# Fitting a nanobody to a four-helix bundle

A glutamine on one helix of the target sits at the heart of this site, hydrogen-bonding to the backbone of the nanobody's CDR1 and CDR3 loops. The target is a four-helix bundle protein from Deinococci. All structures and effects on binding described here are inferred by computation, not measured.

Target sequence: MDKQRKARPLSSNGFFGFEQLEVYHLSVALSVQVYQLSEAFPEKERFGLTSQLRRAANSIALNIAEGKGRSSDKDFCRFLYQARGSLLETVCSLHLAVELGFLQQAAVQPLYDQASTLNGKLNALLKSLDTNFNRTLTIDHGP

Starting nanobody: QVQLVESGGGLVQPGRSLRLSCAASGYTIRYLILAWYRQAPGKQRELVASITVNGKANYADSVKGRFTISRDNGKNTVYLQMNSLKPEDTAVYYCNVLFSGYWGQGTQVTVSS

The predicted pose of the binder on its target:
Amino acid sequence: MDKQRKARPLSSNGFFGFEQLEVYHLSVALSVQVYQLSEAFPEKERFGLTSQLRRAANSIALNIAEGKGRSSDKDFCRFLYQARGSLLETVCSLHLAVELGFLQQAAVQPLYDQASTLNGKLNALLKSLDTNFNRTLTIDHGP
Amino acid sequence: QVQLVESGGGLVQPGRSLRLSCAASGYTIRYLILAWYRQAPGKQRELVASITVNGKANYADSVKGRFTISRDNGKNTVYLQMNSLKPEDTAVYYCNVLFSGYWGQGTQVTVSS
């Protein structure tokens, strides 16, 4: 019986700033489950829809991590919008997989629901940063 | 290595209830879609229920209205409340991260008079 190795921190207590973000952890989890789901796709799609779906899903987390490393909230927002775009691409690719007969709708529904949750949290974070960004800029521009 | 340990199965009469538990160790389930599956003898494993991080659940038609999936992230645990049990619910029940290929021992549920 193997002892369970303690997983690396993927939590709000992680060392890197992006590890403190719920949207980062949700996006990583979504990518993991996309990889697992897409194992069932036809082999002929290895470099087609399978690759495209996995790239889109991975880009969500990667954009969040890169944006969090930027020096300003304005730059962070730019990357969060890119992450949201990648999230939409992921959802579209899942819809394509259903329409192409690679998946049944029932199999995709939990990922669709999780993607909807992530989308809402990304929007809330963007709104929060936009409010801070606007407060910072009101000295220069006024409402 | 990740471990998922199911418990709470048993032998019950039709119409009765059971509550299954699944404790995760070695990682947090907080951000994952979790699921219960079952496998009756001679049949393929089937998805019974899934639950998102915000608690939105999806159910197989055969259990909808009778089974309830829930999660407690603080206890790193997922549950399946099974009401109005029928003989056709007899199976080994497994919890898992949705779509994962790694399986625990499961817990046997037998519904028989």
């Amino acid at each position: 019986m193997d002892k369970q190795r303690k997983a690396r921190p993927l939590s709000s207590n992680g060392f890197f700033g992006f590890e403190q973000l719920e949207v980062y952890h949700l996006s990583v989890a979504l990518s993991v489950q996309v990889y697992q789901l897409s194992e069932a796709f036809p082999e002929k799609e290895r470099f087609g829809l399978t690759s495209q779906l996995r790239r889109a899903a991975n880009s969500i987390a990667l954009n969040i991590a890169e944006g969090k490393g930027r020096s300003s909230d304005k730059d962070f927002c730019r990357f969060l919008y890119q992450a949201r775009g990648s999230l939409l691409e992921t959802v579209c690719s899942l819809h394509l997989a259903v329409e192409l007969g690679f998946l049944q709708q029932a199999a995709v529904q939990p990922l669709y629901d999780q993607a909807s949750t992530l989308n809402g949290k990304l929007n809330a974070l963007l709104k929060s940063l936009d409010t801070n960004f606007n407060r910072t800029l009101t000295i220069d521009h006024g409402p | 290595q990740v471990q998922l340990v199911e418990s709470g199965g048993g032998l019950v009469q039709p119409g009765r209830s059971l509550r299954l538990s699944c404790a995760a160790s070695g990682y947090t389930i907080r951000y994952l879609i979790l699921a219960w599956y079952r496998q009756a003898p001679g049949k393929q494993r089937e998805l019974v229920a899934s639950i998102t991080v915000n608690g939105k659940a999806n159910y197989a038609d055969s259990v909808k209205g009778r089974f309830t999936i829930s999660r407690d992230n603080g206890k790193n645990t997922v549950y399946l409340q099974m009401n109005s049990l029928k003989p056709e619910d007899t199976a080994v029940y497994y919890c898992n991260v949705l779509f994962s290929g790694y399986w625990g021992q499961g817990t046997q549920v037998t519904v028989s008079s």

Numbering is sequential along each chain rather than by an antibody scheme. The central glutamine is target Gln33, and the site spans its helix and another carrying Pro110, Leu111, Asp113 and Gln114. Each design makes one replacement in the incumbent, the best binder so far, and is compared with it.

## G26N

Binder Gly26, in CDR1, has no stable contact with the target. With asparagine in its place, the design ranks worse, and no reliable binding pose emerges. The loop may need a backbone conformation that glycine adopts more easily.

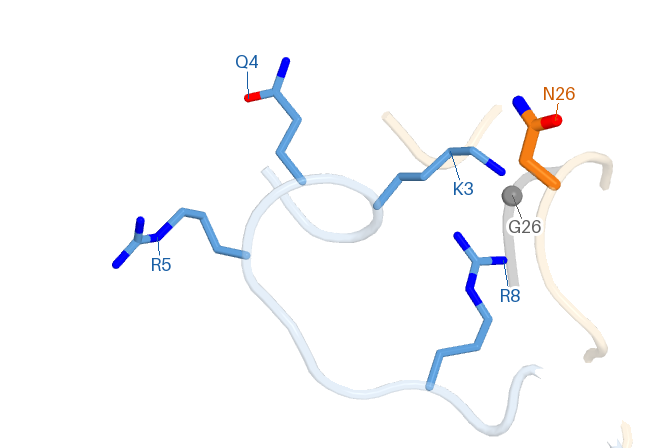
G26N is shown with the old residue in gray, the new side chain in orange, and target Lys3, Gln4, Arg5 and Arg8 in blue. In every panel, a dashed line is a polar contact in that particular model; the text goes by what most predictions agree on, which may be fewer bonds.

## L32F

Phenylalanine replaces binder Leu32, a CDR1 residue resting against target Ala29. Predicted affinity rises, and this design becomes the incumbent. The ring keeps that contact and also reaches target Val32 and Gln33, so it probably covers the helix surface more fully.

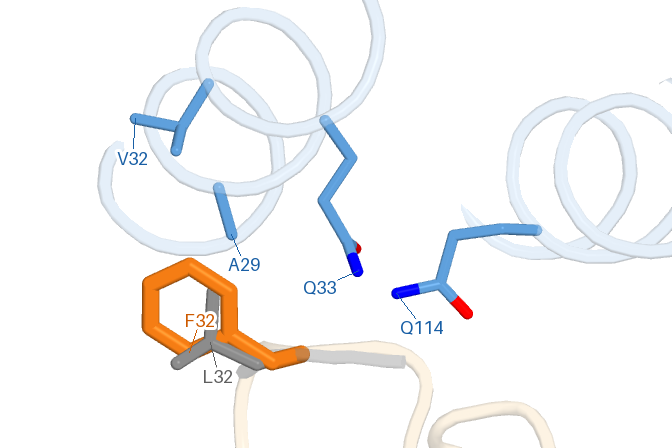
L32F is shown with target Ala29, Val32, Gln33 and Gln114.

## R30F

Arg30, also in CDR1, makes no lasting target contact and is exchanged for phenylalanine. The replacement is predicted to be harmful. The ring finds no partner either, so the contacts do not explain the result.

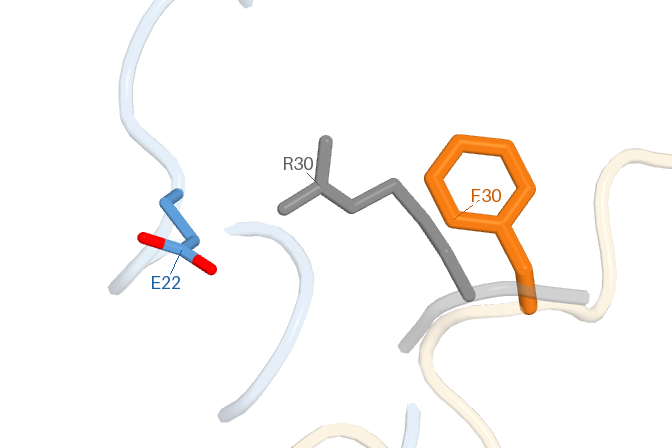
R30F appears with target Glu22.

## N58A

In CDR2, Asn58 hydrogen-bonds to target Asp113. Shortening it to alanine leaves the ranking about the same, and the incumbent stays. Alanine makes no steady contact, which suggests that the asparagine's bond brings little net benefit, perhaps because water can substitute for it.

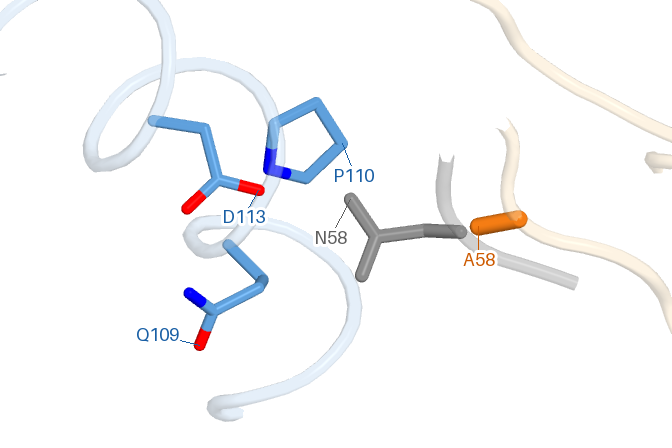
N58A is shown with target Gln109, Pro110 and Asp113.

## L98V

Leu98 in CDR3 leans on target Pro110 while its backbone hydrogen-bonds to target Gln33. With valine here, predicted affinity falls sharply. The binder can no longer be placed with confidence, possibly because the shorter, β-branched side chain reaches the proline poorly.

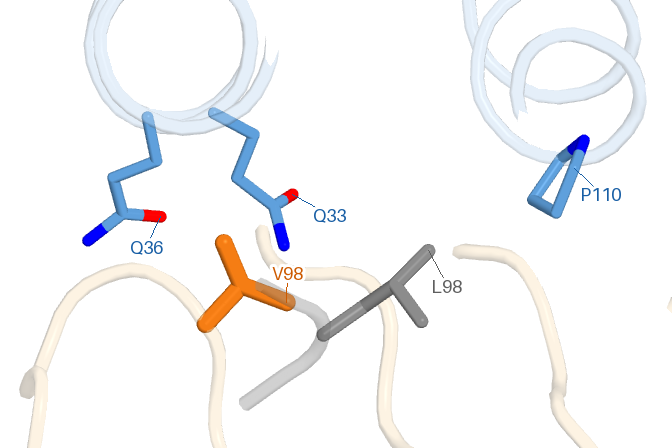
L98V is laid onto the earlier design's pose, with target Gln33, Gln36 and Pro110.

## N58K

Lysine takes the place of binder Asn58, the hydrogen-bond partner of target Asp113. The design ranks far worse. A salt bridge might have seemed likely, but no dependable pose results. Binder Lys56 already pairs with that aspartate, so another positive charge may be poorly accommodated.

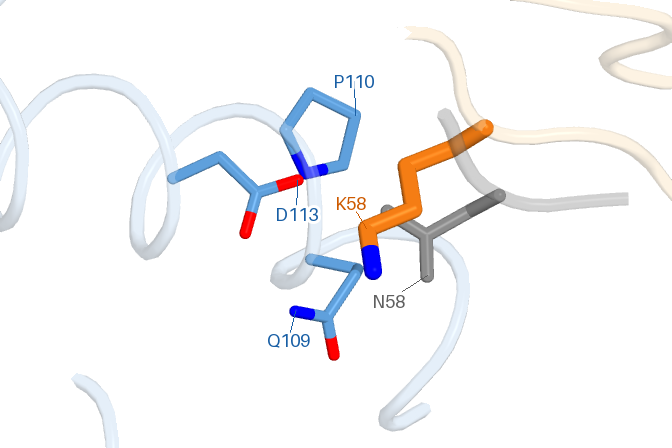
N58K appears with target Gln109, Pro110 and Asp113.

## L98H

Binder Leu98, which links target Pro110 and Gln33, becomes histidine. This is predicted to be very harmful, and the binding geometry becomes uncertain. A flat, polar ring is plausibly a poor substitute for an aliphatic side chain against the proline.

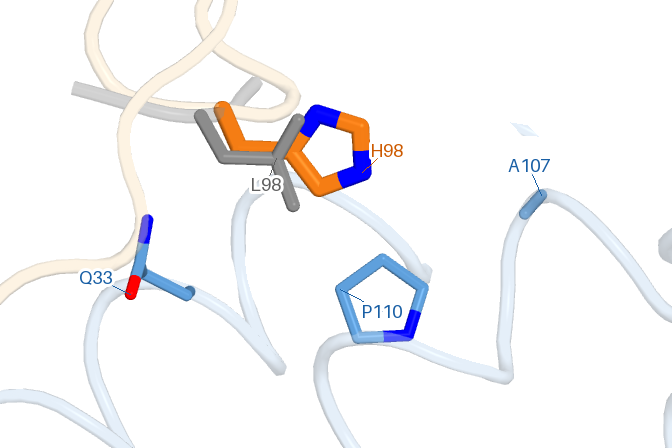
L98H is shown with target Gln33, Ala107 and Pro110.

## I33L

Ile33 in CDR1 bridges the helices, touching target Gln33, Pro110, Leu111 and Gln114, with a backbone hydrogen bond to that same Gln33. When its isomer leucine replaces it, predicted affinity falls steeply. All of these contacts persist, so they do not explain the loss. The position of the side-chain branch may matter for close fit or backbone support.

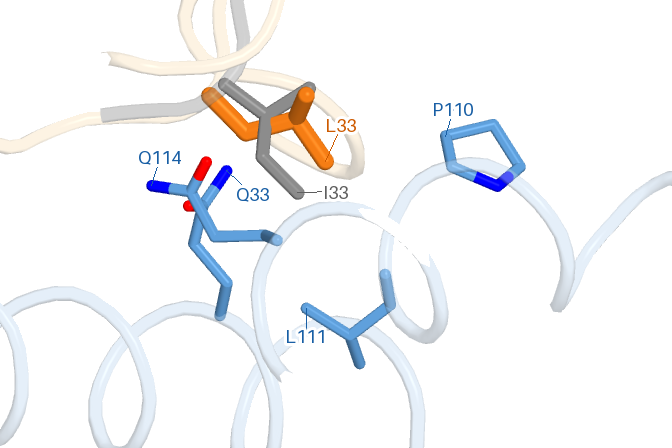
I33L appears with target Gln33, Pro110, Leu111 and Gln114.

## L98I

Isoleucine replaces binder Leu98, whose side chain meets target Pro110 and whose backbone bonds to target Gln33. The design ranks far worse and lacks a trustworthy pose. Since size and hydrophobicity hardly change, leucine's shape seems to be what matters.

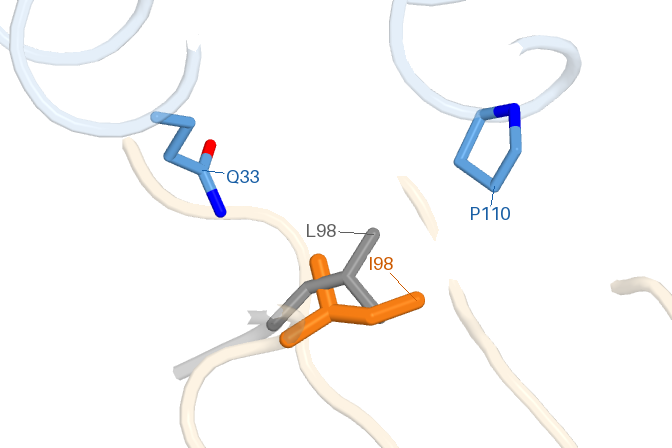
L98I is shown with target Gln33 and Pro110.

## F99V

Phe99 in CDR3 lies across target Gln33, Gln36, Leu37 and Leu111. Reducing it to valine is predicted to be strongly harmful. Valine holds none of these contacts, and hydrogen bonds vanish between binder Asn58 and target Asp113 and between the binder's Leu98 backbone and target Gln33. The ring apparently steadies the interface well beyond its own surroundings.

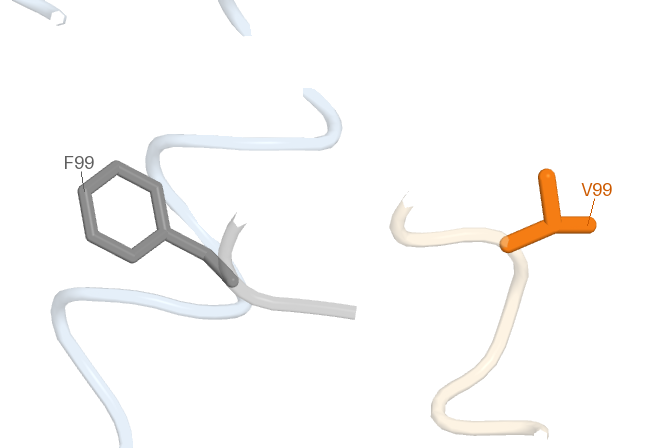
F99V is shown with the old binder laid onto the new pose and no target residue near enough to draw.

## N58Y

Binder Asn58, hydrogen-bonded to target Asp113, becomes tyrosine. The design ranks better and takes over as the incumbent, carrying L32F with it. Tyrosine still bonds to the aspartate and also lies against target Gln109 and Pro110. This added packing probably outweighs the packing lost between binder Asn54 and target Thr117.

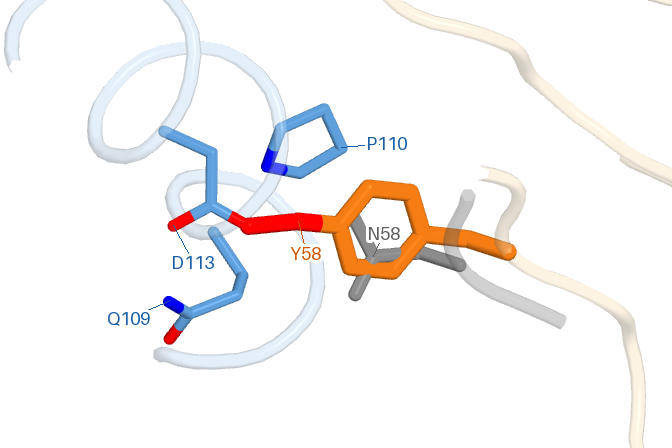
N58Y appears with target Gln109, Pro110 and Asp113.

## L98E

Glutamate is substituted for binder Leu98, beside target Pro110 and Gln33. Predicted affinity falls a long way, and no convincing pose is found. Burying a charge against proline is likely to be costly, in keeping with a position that needs both leucine's shape and its nonpolar character.

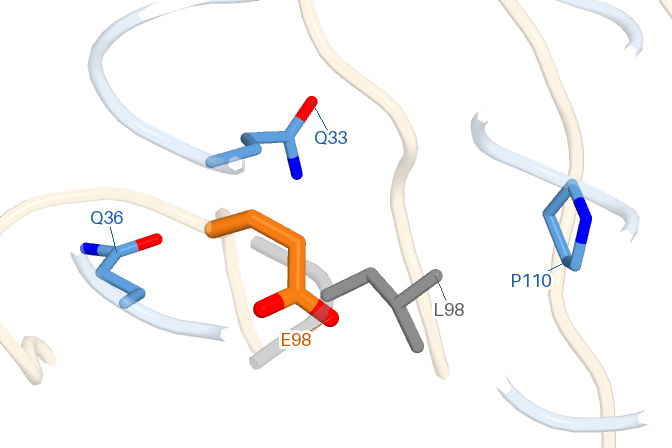
L98E is laid onto the earlier design's pose, with target Gln33, Gln36 and Pro110.

## Y58W

Binder Tyr58 covers target Gln109 and Pro110 and bonds to Asp113. With tryptophan there, the design ranks worse. The larger ring makes no persistent target contact, suggesting that tyrosine's dimensions and hydroxyl suit this spot in a way that aromatic bulk alone does not.

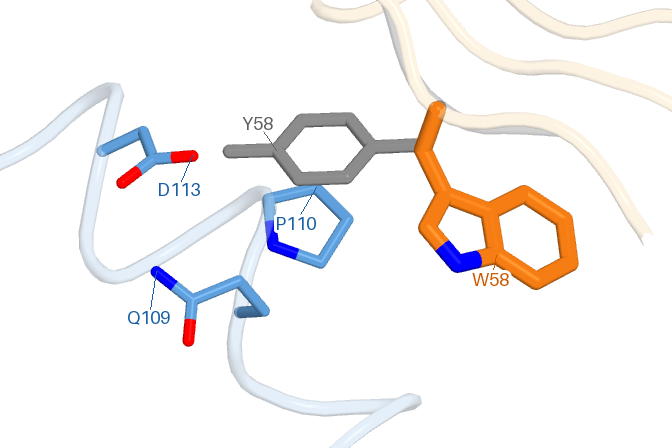
Y58W is shown with target Gln109, Pro110 and Asp113.

## F32L

Binder Phe32, which touches target Ala29, Val32 and Gln33, reverts to leucine. The replacement is predicted to be harmful, so phenylalanine stays. Leucine reaches target Ala29 and Gln33 but misses Val32, supporting the inference that the ring's wider coverage helps with or without binder Tyr58.

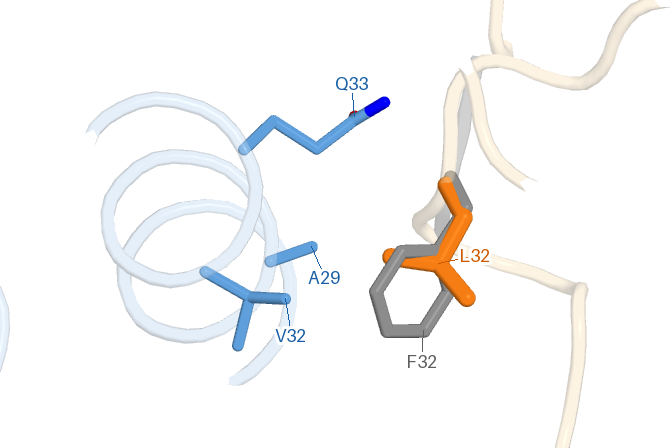
F32L appears with target Ala29, Val32 and Gln33.

## F99E

In the incumbent, Phe99 contacts target Gln33, Gln36 and Leu37. A design with glutamate here ranks far worse. The new side chain touches only target Gln36, and the pose shifts, bringing binder Thr28 against target Pro9. A carboxylate is probably ill suited to the nonpolar surface around target Leu37.

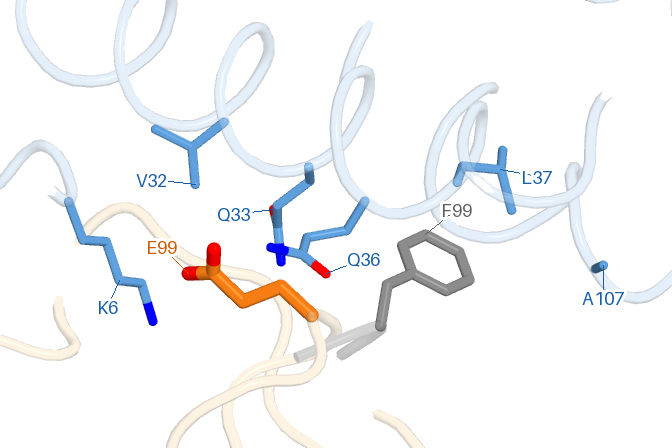
F99E is shown with target Lys6, Val32, Gln33, Gln36, Leu37 and Ala107.

## F99Y

Tyrosine replaces binder Phe99, adding a hydroxyl to the ring that rests on target Gln33, Gln36 and Leu37. Predicted affinity rises, making this design the incumbent. Tyrosine keeps those contacts, touches target Leu111 and hydrogen-bonds to the backbone of target Ala107, although binder Val97 loses contact with target Gln33. The likely advantage is a polar anchor gained without giving up the ring.

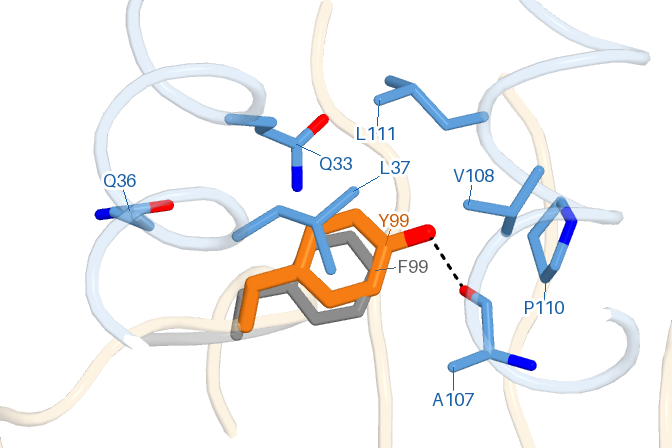
F99Y appears with target residues including Gln33, Gln36, Leu37, Ala107 and Leu111.

## I33Y

Binder Ile33, seated among target Gln33, Pro110, Leu111 and Gln114, becomes tyrosine. The replacement is predicted to be very harmful, and the incumbent stands. No reliable pose remains, perhaps because the long ring cannot fit where the helices meet.

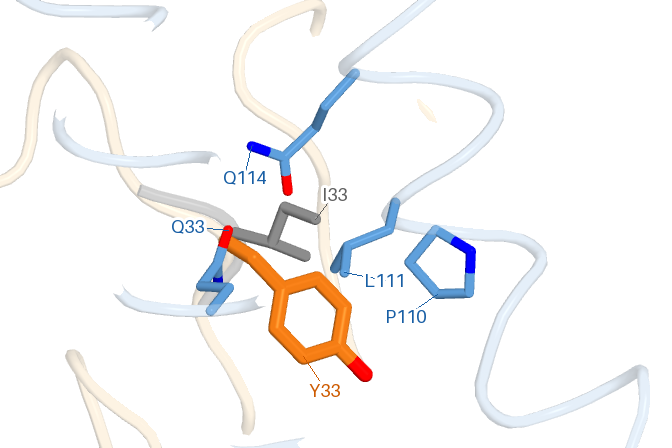
I33Y is shown with target Gln33, Pro110, Leu111 and Gln114.

## The resulting nanobody

The best design combines L32F, N58Y and F99Y. It ranks far better than the starting nanobody, and its interface is predicted with confidence.

Final sequence: QVQLVESGGGLVQPGRSLRLSCAASGYTIRYFILAWYRQAPGKQRELVASITVNGKAYYADSVKGRFTISRDNGKNTVYLQMNSLKPEDTAVYYCNVLYSGYWGQGTQVTVSS

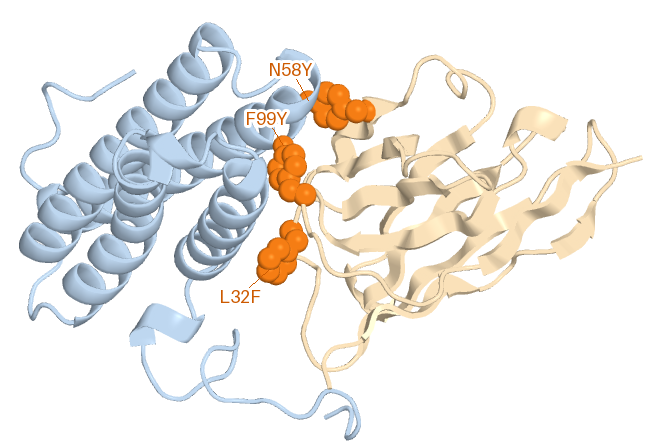
The final complex is shown with the target in pale blue, the binder in pale orange, and side chains that differ from the start as orange spheres.

## What the target wants from a binder

The predictions favor a core of binder Ile33 and Leu98, whose backbones hydrogen-bond to target Gln33 while their side chains meet target Pro110. Both appear to need an exact aliphatic shape, since even their isomers fare badly. Binder Tyr31, Val53, Asn54 and Lys56 complete the modelled interface, though their preferences are untested.

Around that core, the predictions favor aromatic side chains matched to their surroundings. Binder Phe32 extends over target Val32, Tyr58 combines packing with a hydrogen bond to target Asp113, and Tyr99 spans the helices while bonding to the backbone of target Ala107. In the binder, they argue against altering Ile33 or Leu98, placing a small or acidic residue at position 99, or using lysine or tryptophan at position 58. They also favor keeping binder Gly26 and Arg30, where the replacements tried lower predicted affinity even though neither original residue steadily touches the target.